Researcher: The target is Tat pathway signal sequence domain protein: MKKIIFVFLILASAYSFAAQKTLRTVEKCRVTSRGMTKDGKRFANCVSLQSGKTFNFTGLVDQTYYKFSKGTVFKVYFYGNGNRNLTLETFDYIGN

The starting nanobody, numbered sequentially like the target, is: EVQLVESGGGVVQPGGSLRLSCAASGFSISGYKMYWYRQAAGIERELIASISSSGSTLYVDSVKGRFTISRDNSENTMYLQMNSLRAEDTGLYYCASALDKGYRNSGPPQYYWGQGTLVTVSS

The two are predicted to dock like this:
């Protein structure tokens, strides 16, 4: 009489069925300005070198904010709707 | 010693599935965002998916609905389930994590990368 009892650890991952967020990209975005809002959030703006549209990223952590000096070009990966109040996911340095 | 080691790559026909694993050592992934990148021949690496420390996920449009990123912090491992594979998914797949040093760091984020695992989708 052989019984193999496997204790299954059921990881109840919290299934959030909220829509998956879409990662958006601007291939070359030149920083045009950065600053702090009245409520203390750090932001940066950059202009797409392909479309000419400006993208506004809010809530930047300090290490990102200090890298986003005016004139620097990044590939930016982000999410959010429209072109304002976007959340920056990550970035790659392209040049100046 | 921080290491990320990818596995699970291979050769598969179009429409097939693969599951990639990224095993971390030298740090706990539980506090960090994790990323999957891919690199096709002659092209720079591109970010395709990310997962936050709390489990929130992001995908590029080209993989959304076909790929699922997940993490198991108790196994210190991240996964990429790849379904409905296409020829354009062929490439070297890397996992990555940025281990930030603090808010006044003037240099680029310090990313740790694996060696990559090759996925080939061909008939």
């Amino acid at each position: 009489m052989k019984k193999i009892i496997f204790v299954f650890l059921i990881l109840a991952s919290a299934y959030s069925f909220a829509a998956q967020k879409t990662l958006r990209t601007v291939e070359k975005c030149r920083v045009t300005s950065r600053g702090m809002t009245k409520d203390g959030k750090r932001f940066a703006n950059c202009v797409s070198l392909q479309s000419g549209k400006t993208f506004n990223f809010t809530g930047l952590v300090d290490q990102t904010y200090y890298k986003f000096s005016k004139g620097t070009v990044f590939k930016v990966y982000f999410y959010g709707n429209g072109n304002r109040n976007l959340t920056l996911e990550t970035f790659d340095y392209i040049g100046n | 010693e921080v290491q990320l080691v990818e596995s699970g790559g291979g050769v598969v026909q179009p429409g097939g599935s693969l599951r990639l694993s990224c095993a971390a050592s030298g740090f706990s992934i539980s506090g960090y965002k994790m990323y999957w990148y891919r690199q096709a021949a002659g092209i720079e690496r591109e970010l395709i998916a990310s997962i936050s420390s709390s489990g929130s996920t992001l995908y590029v449009d080209s993989v959304k609905g076909r790929f699922t990123i997940s993490r198991d912090n108790s196994e210190n491992t991240m996964y990429l389930q790849m379904n409905s594979l296409r020829a354009e998914d062929t490439g070297l797949y890397y996992c990555a994590s940025a281990l930030d040093k603090g808010y006044r760091n003037s240099g680029p984020p310090q990313y740790y990368w694996g060696q990559g695992t090759l996925v080939t989708v061909s008939s």

Modeller: All structures and binding outcomes here are computed predictions, not measurements.

Researcher: Is the L58→D variant, in the binder's CDR2, predicted to be the better binder?

Modeller: No, it is predicted worse. Aspartate replaces a hydrophobic side chain with a shorter, negatively charged one. Neither design docks reliably, so no particular contact explains the drop. The starting design remains our template, the best design so far.

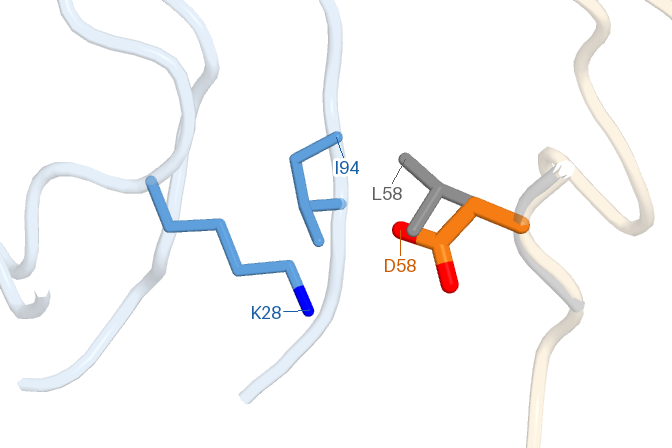
L58→D near target K28 and I94, with the old binder laid onto the new pose, the old side chain gray, the new one orange and target residues blue. These views use one predicted model apiece and draw its polar contacts as dashes; some don't hold up in repeat predictions, and the text doesn't count them.

Researcher: Explain what K33→N, in CDR1, does to binding.

Modeller: It is predicted to impair binding. Asparagine lacks lysine's reach and positive charge. Either could matter, but both poses are too uncertain to identify a partner on the target. The template keeps K33.

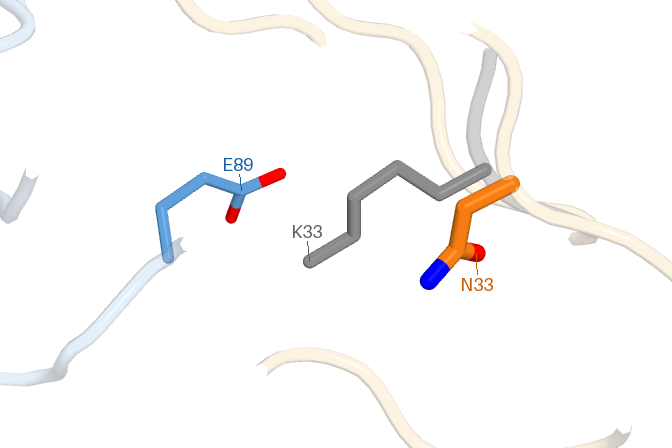
The binder's K33→N mutation, shown with target E89.

Researcher: Does D100→G, in CDR3, strengthen binding?

Modeller: No, predicted binding stays about the same. Glycine removes a negative charge and frees the backbone, yet the binder still has no settled position on the target. D100 stays.

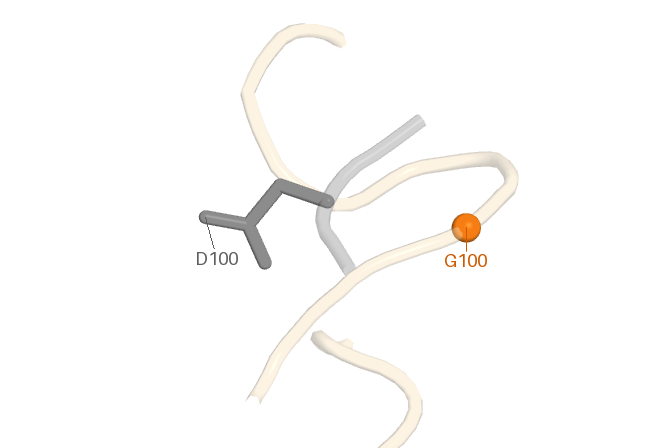
D100→G, with the old binder overlaid on the new pose and no target residue near enough to draw.

Researcher: Is the S50→H variant, in CDR2, expected to bind better?

Modeller: No, it is expected to bind worse, so S50 stays. A small hydroxyl side chain gives way to a bulkier ring, but without a dependable pose I can't say whether crowding or a lost hydrogen bond is responsible.

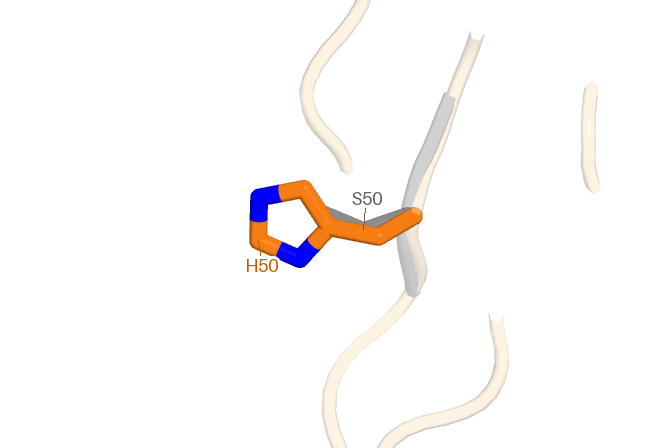
S50→H, with the old binder overlaid on the new pose and no target residue within drawing range.

Researcher: What does G102→F, in CDR3, do to binding?

Modeller: It leaves computed binding essentially unchanged. Phenylalanine offers a large surface to bury, but docking stays uncertain and nothing shows the ring finding a partner. The template keeps glycine.

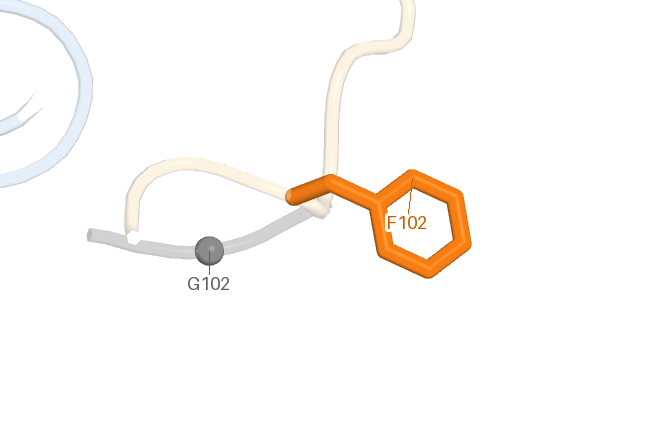
G102→F, with the old binder superposed on the new pose and no target residue close enough to show.

Researcher: Does L58→E, in CDR2, strengthen binding?

Modeller: No, predicted binding gets weaker, and the mutation is dropped. Glutamate reaches farther than aspartate and also loses to leucine. That suggests negative charge is unwelcome here, though there are no trustworthy contacts to confirm it.

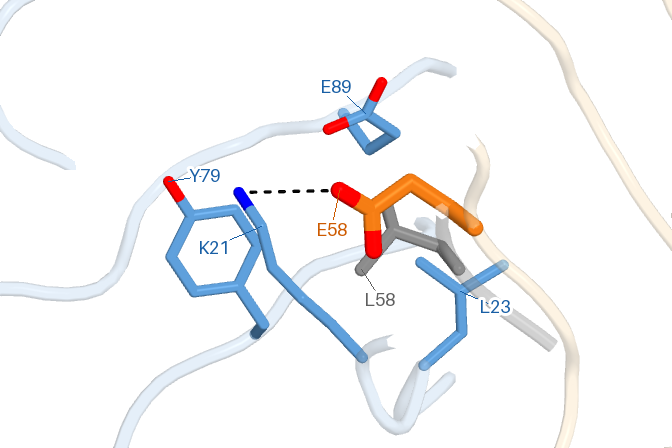
L58→E, shown with target K21, L23, Y79 and E89.

Researcher: Is the S106→Q variant, in CDR3, predicted to be the better binder?

Modeller: No, it is predicted comparable, and serine stays. Glutamine is longer but still polar. With the binder's placement unresolved in both designs, this says little about what the position would need in a formed interface.

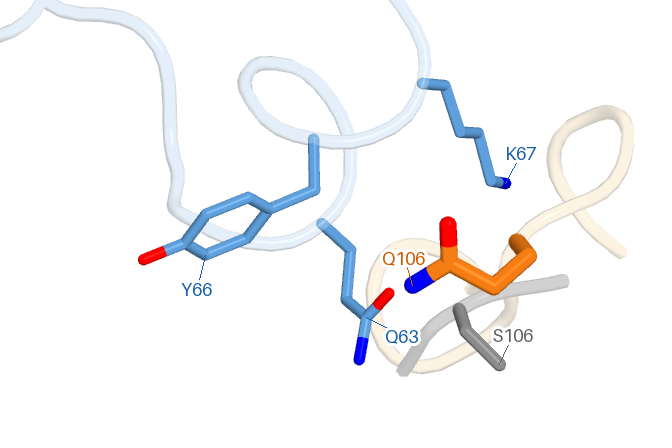
S106→Q, shown with target Q63, Y66 and K67.

Researcher: Explain what Y103→R, also in CDR3, does to binding.

Modeller: It impairs modelled binding, so the template is unchanged. An aromatic ring becomes a flexible, positively charged chain. Neither complex is defined well enough to tie the loss to a contact.

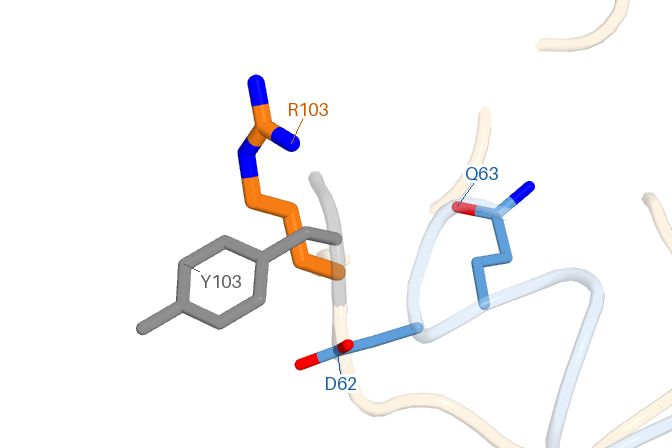
Y103→R, shown with target D62 and Q63.

Researcher: Does Y103→M strengthen binding?

Modeller: No, binding is predicted to weaken. Methionine is uncharged, so added charge cannot explain both results at this position. Tyrosine's ring or hydroxyl may be useful, although the uncertain poses don't show how. Y103 stays.

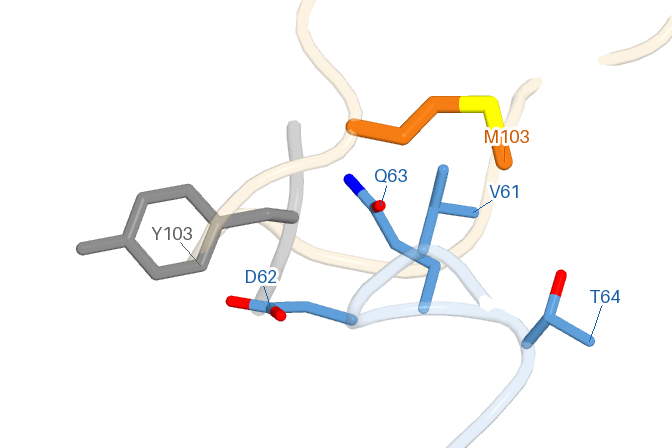
Y103→M, shown with target V61, D62, Q63 and T64.

Researcher: Is the L58→A variant, in CDR2, predicted to be the better binder?

Modeller: Yes, it is predicted better and becomes the template. Where the leucine design had no reliable placement, this one rests A58 against target K21 and L23. Since alanine beats leucine and both acids lose to it, I infer that this spot suits something small and nonpolar. A methyl group can sit against leucine and the hydrocarbon stem of lysine while letting the backbones approach.

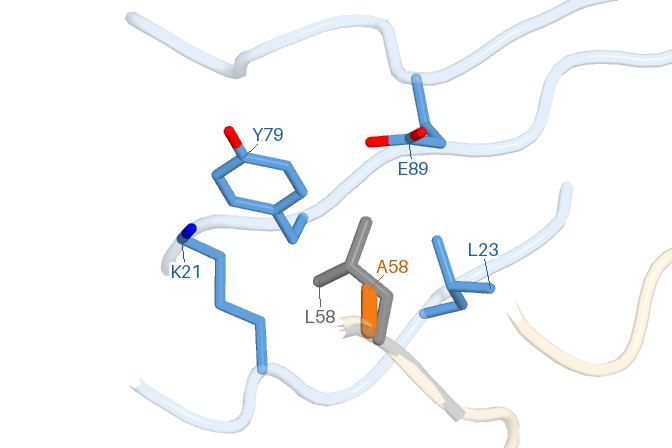
L58→A, shown with target K21, L23, Y79 and E89.

Researcher: What does N105→S + P109→L, both in CDR3, do to binding?

Modeller: It enhances predicted binding, and both mutations join the template. Binder N105 only grazes target Y66, whereas S105 hydrogen bonds to target K67 through its backbone and side chain. At binder position 109, proline's contact with target K67 gives way to leucine lying against target F91, a natural hydrophobic pairing. Either change could help, and their contributions can't be separated.

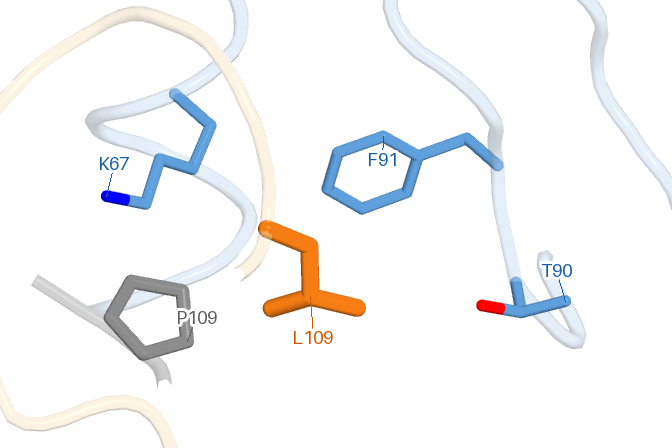
P109→L with target K67, T90 and F91, the old binder laid onto the new pose.

Researcher: Does P108→G + Y111→F, in the same loop, strengthen binding?

Modeller: No, modelled binding gets weaker, and neither is kept. Binder P108 makes a backbone hydrogen bond to target K67 and leans on target Y93, while glycine only brushes target K67 and F91. Phenylalanine lacks the hydroxyl of binder Y111, and the hydrogen bond to target T90 fades to a faint contact. The pose also shifts, and binder S56 loses its hydrogen bond to target K21. A looser loop may contribute, but neither mutation can be blamed alone.

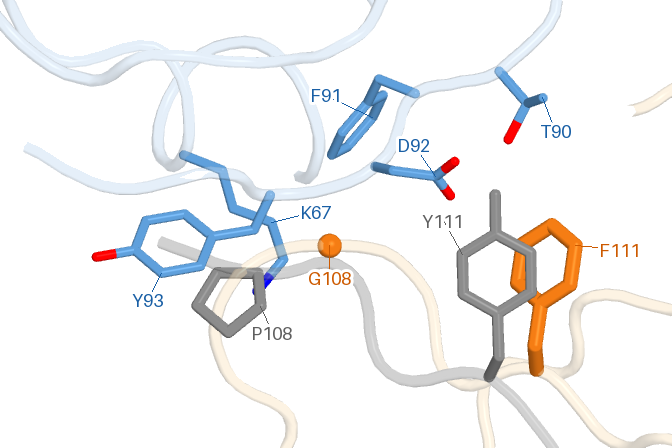
P108→G + Y111→F, shown with target K67, T90, F91, D92 and Y93.

Researcher: Is the T57→W variant, in CDR2, expected to bind better?

Modeller: No, it is predicted far worse, so threonine stays. Binder T57 pairs backbone to backbone with target K21. Tryptophan instead lies against target A19, and the hydrogen bond from binder S56 to target K21 disappears too. The bulky ring probably disturbs the alignment of CDR2 along this target strand, costing more than its packing returns.

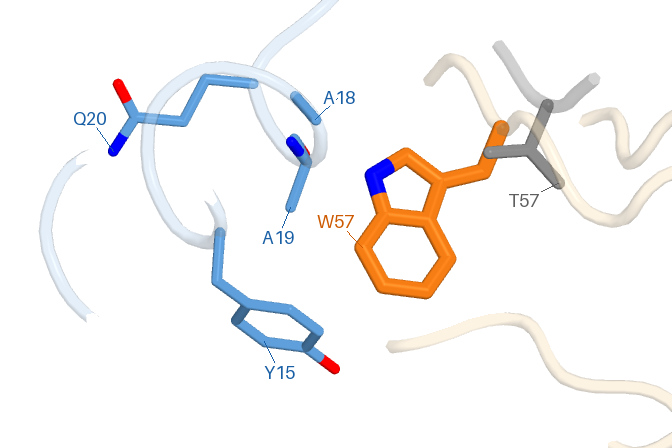
T57→W, shown with target Y15, A18, A19 and Q20.

Researcher: Explain what Q110→P, in CDR3, does to binding.

Modeller: It enhances computed binding and is carried forward. Binder Q110 has no lasting contact with the target, and proline only skims target T90. Its neighbours change, however: binder P108 gains a backbone hydrogen bond to target T90, while binder Y111 loses its bond to that residue. Proline restricts the backbone, so it may help by shaping the loop. The Y111 bond appears dispensable in this setting.

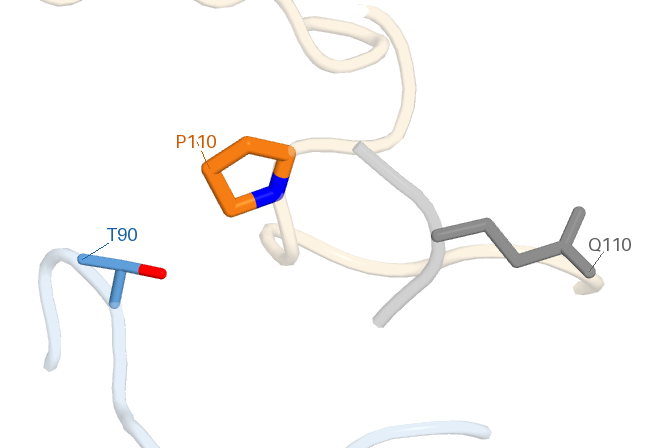
Q110→P with target T90, the old binder overlaid on the new pose.

Researcher: Does R104→Q, in CDR3, strengthen binding?

Modeller: Yes, it is predicted to strengthen binding, and it enters the template. Binder R104 forms a salt bridge with target D62, whereas neutral glutamine makes only glancing contact with target G40, G59 and V61. Those contacts don't explain the gain. A salt bridge in a model is no guarantee that its residue is the best choice.

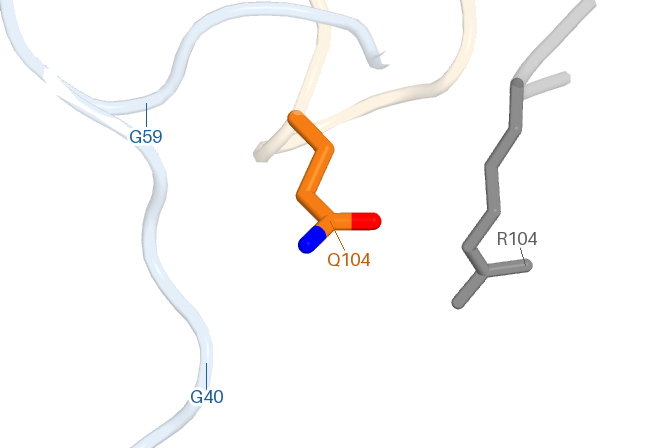
R104→Q with target G40 and G59, the old binder superposed on the new pose.

Researcher: Is the S105→Y variant, next along the loop, predicted to be the better binder?

Modeller: No, it is predicted far worse, and the template stands. In the current template, binder S105 lightly touches target G59, V61 and L88. Tyrosine settles against target K67 instead, and binder S106 loses its packing against target G59 and its backbone pairing with target V61. Binder T57 gains a backbone hydrogen bond with target A19, which doesn't compensate. In this sequence context, the ring seems to draw the loop out of position.

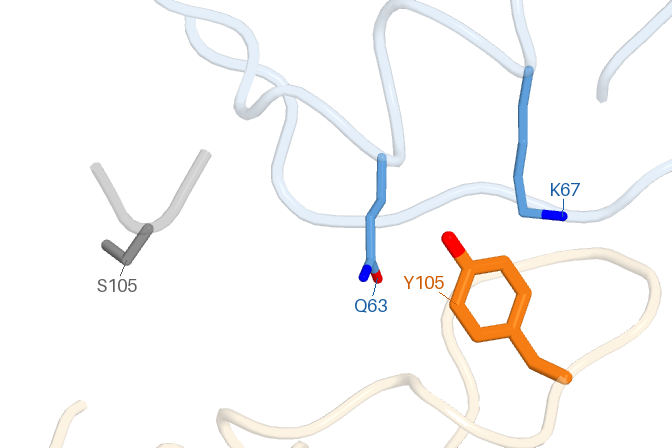
S105→Y with target Q63 and K67, the old binder laid onto the new pose.

Researcher: What does K101→Y + S105→Y, both in CDR3, do to binding?

Modeller: It enhances predicted binding, and the pair joins the template. Binder K101 has no consistent partner, but Y101 rests against hydrophobic target V61. Binder Y105 now grazes target G59 and V61, much as serine does. Binder S106 gains packing against target T87 and L88, giving up its packing against target G59 and a hydrogen bond to the target L88 backbone.

Since S105→Y alone is predicted far worse, K101→Y makes the difference between those variants, perhaps by anchoring the loop. Without K101→Y on its own, we can't tell whether Y105 helps or is merely tolerated.

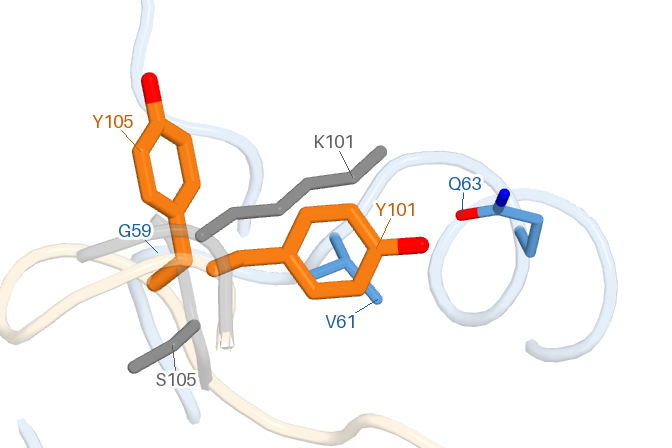
K101→Y + S105→Y, shown with target G59, V61 and Q63.

Researcher: Does Q104→W + S106→Y, in the same loop, strengthen binding?

Modeller: No, computed binding gets far weaker, and both are dropped. Binder Q104 just reaches target K41 and G59, while tryptophan packs against K41. Binder Y35 also gains a hydrogen bond to target E89. But binder S106 hydrogen bonds to the backbone of target T58, pairs its own backbone with target G59 and V61, and nestles against target T87 and L88. Tyrosine retains only the T87 contact. That site is probably too tight for a ring, though tryptophan may share the blame.

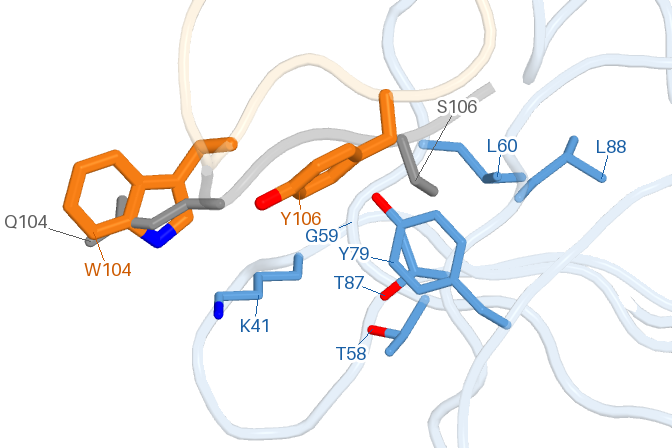
Q104→W + S106→Y, shown with target residues including K41, T58, G59, T87 and L88.

Researcher: Is the Y59→M variant, in CDR2, predicted to be the better binder?

Modeller: No, it is predicted comparable, so tyrosine stays. Both residues lie against target Q20 and pair their backbones with target K21 and L23. This position seems to work mainly through its main chain, with methionine supplying adequate packing.

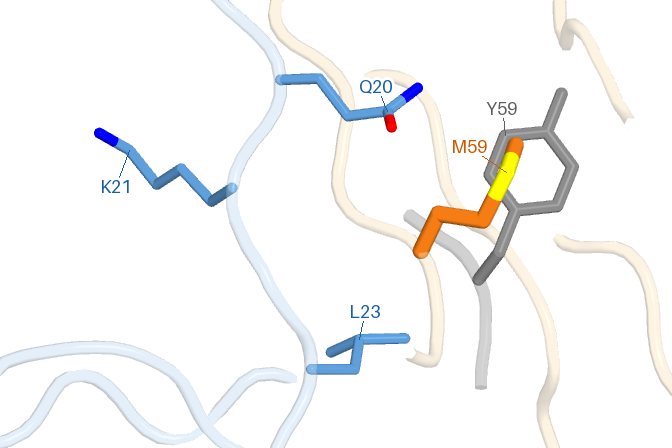
Y59→M, shown with target Q20, K21 and L23.

Researcher: Which design ranks best overall?

Modeller: The one carrying L58→A + K101→Y + R104→Q + N105→Y + P109→L + Q110→P relative to the start. It is predicted to bind far better than the starting design, with a confidently modelled interface.

Its sequence is: EVQLVESGGGVVQPGGSLRLSCAASGFSISGYKMYWYRQAAGIERELIASISSSGSTAYVDSVKGRFTISRDNSENTMYLQMNSLRAEDTGLYYCASALDYGYQYSGPLPYYWGQGTLVTVSS

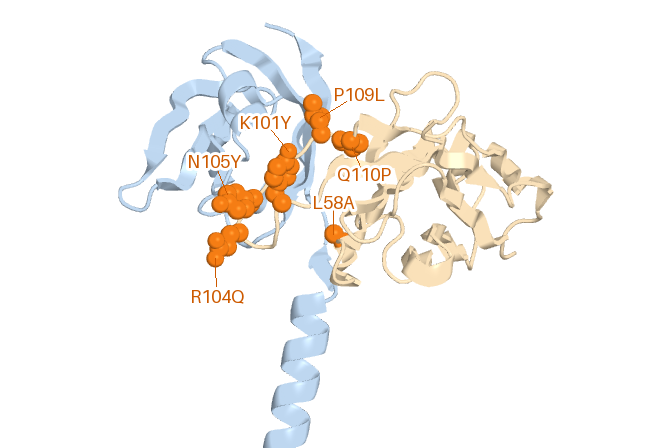
The whole final complex, with the target pale blue, the binder pale orange and side chains that differ from the start as orange spheres.

Researcher: What does this target want from a binder?

Modeller: The predictions favor a CDR2 that runs closely along target Q20 to L23. Binder T57 and Y59 supply backbone pairing, binder S56 hydrogen bonds to target K21, and small, nonpolar A58 fits against target K21 and L23. The binder's framework adds L47 against target L23 and Y77, V60 against target L23, and K64 at target Q20 and T22.

Around target E89, they favor a positive charge and a small hydroxyl. Binder K33 forms a salt bridge there and S50 a hydrogen bond, with Y35 packed alongside. That may explain why the replacements at 33 and 50 fare worse.

In CDR3, they favor a compact S106, G107 and P108 segment, hydrogen bonding to target T58, G59, V61, T64, L88 and T90. Hydrophobic contacts flank it, with binder Y101 on target V61 and binder L109 on target F91. Glutamine at binder position 104 and proline at 110 are preferred despite little direct contact.

On the binder, the predictions argue against acids at 58, tryptophan at 57, arginine or methionine at 103, large rings at 104 and 106 together, and P108→G + Y111→F. Tyrosine at 105 fares well only alongside Y101. Above all, they disfavor added bulk that costs existing backbone pairing with the target.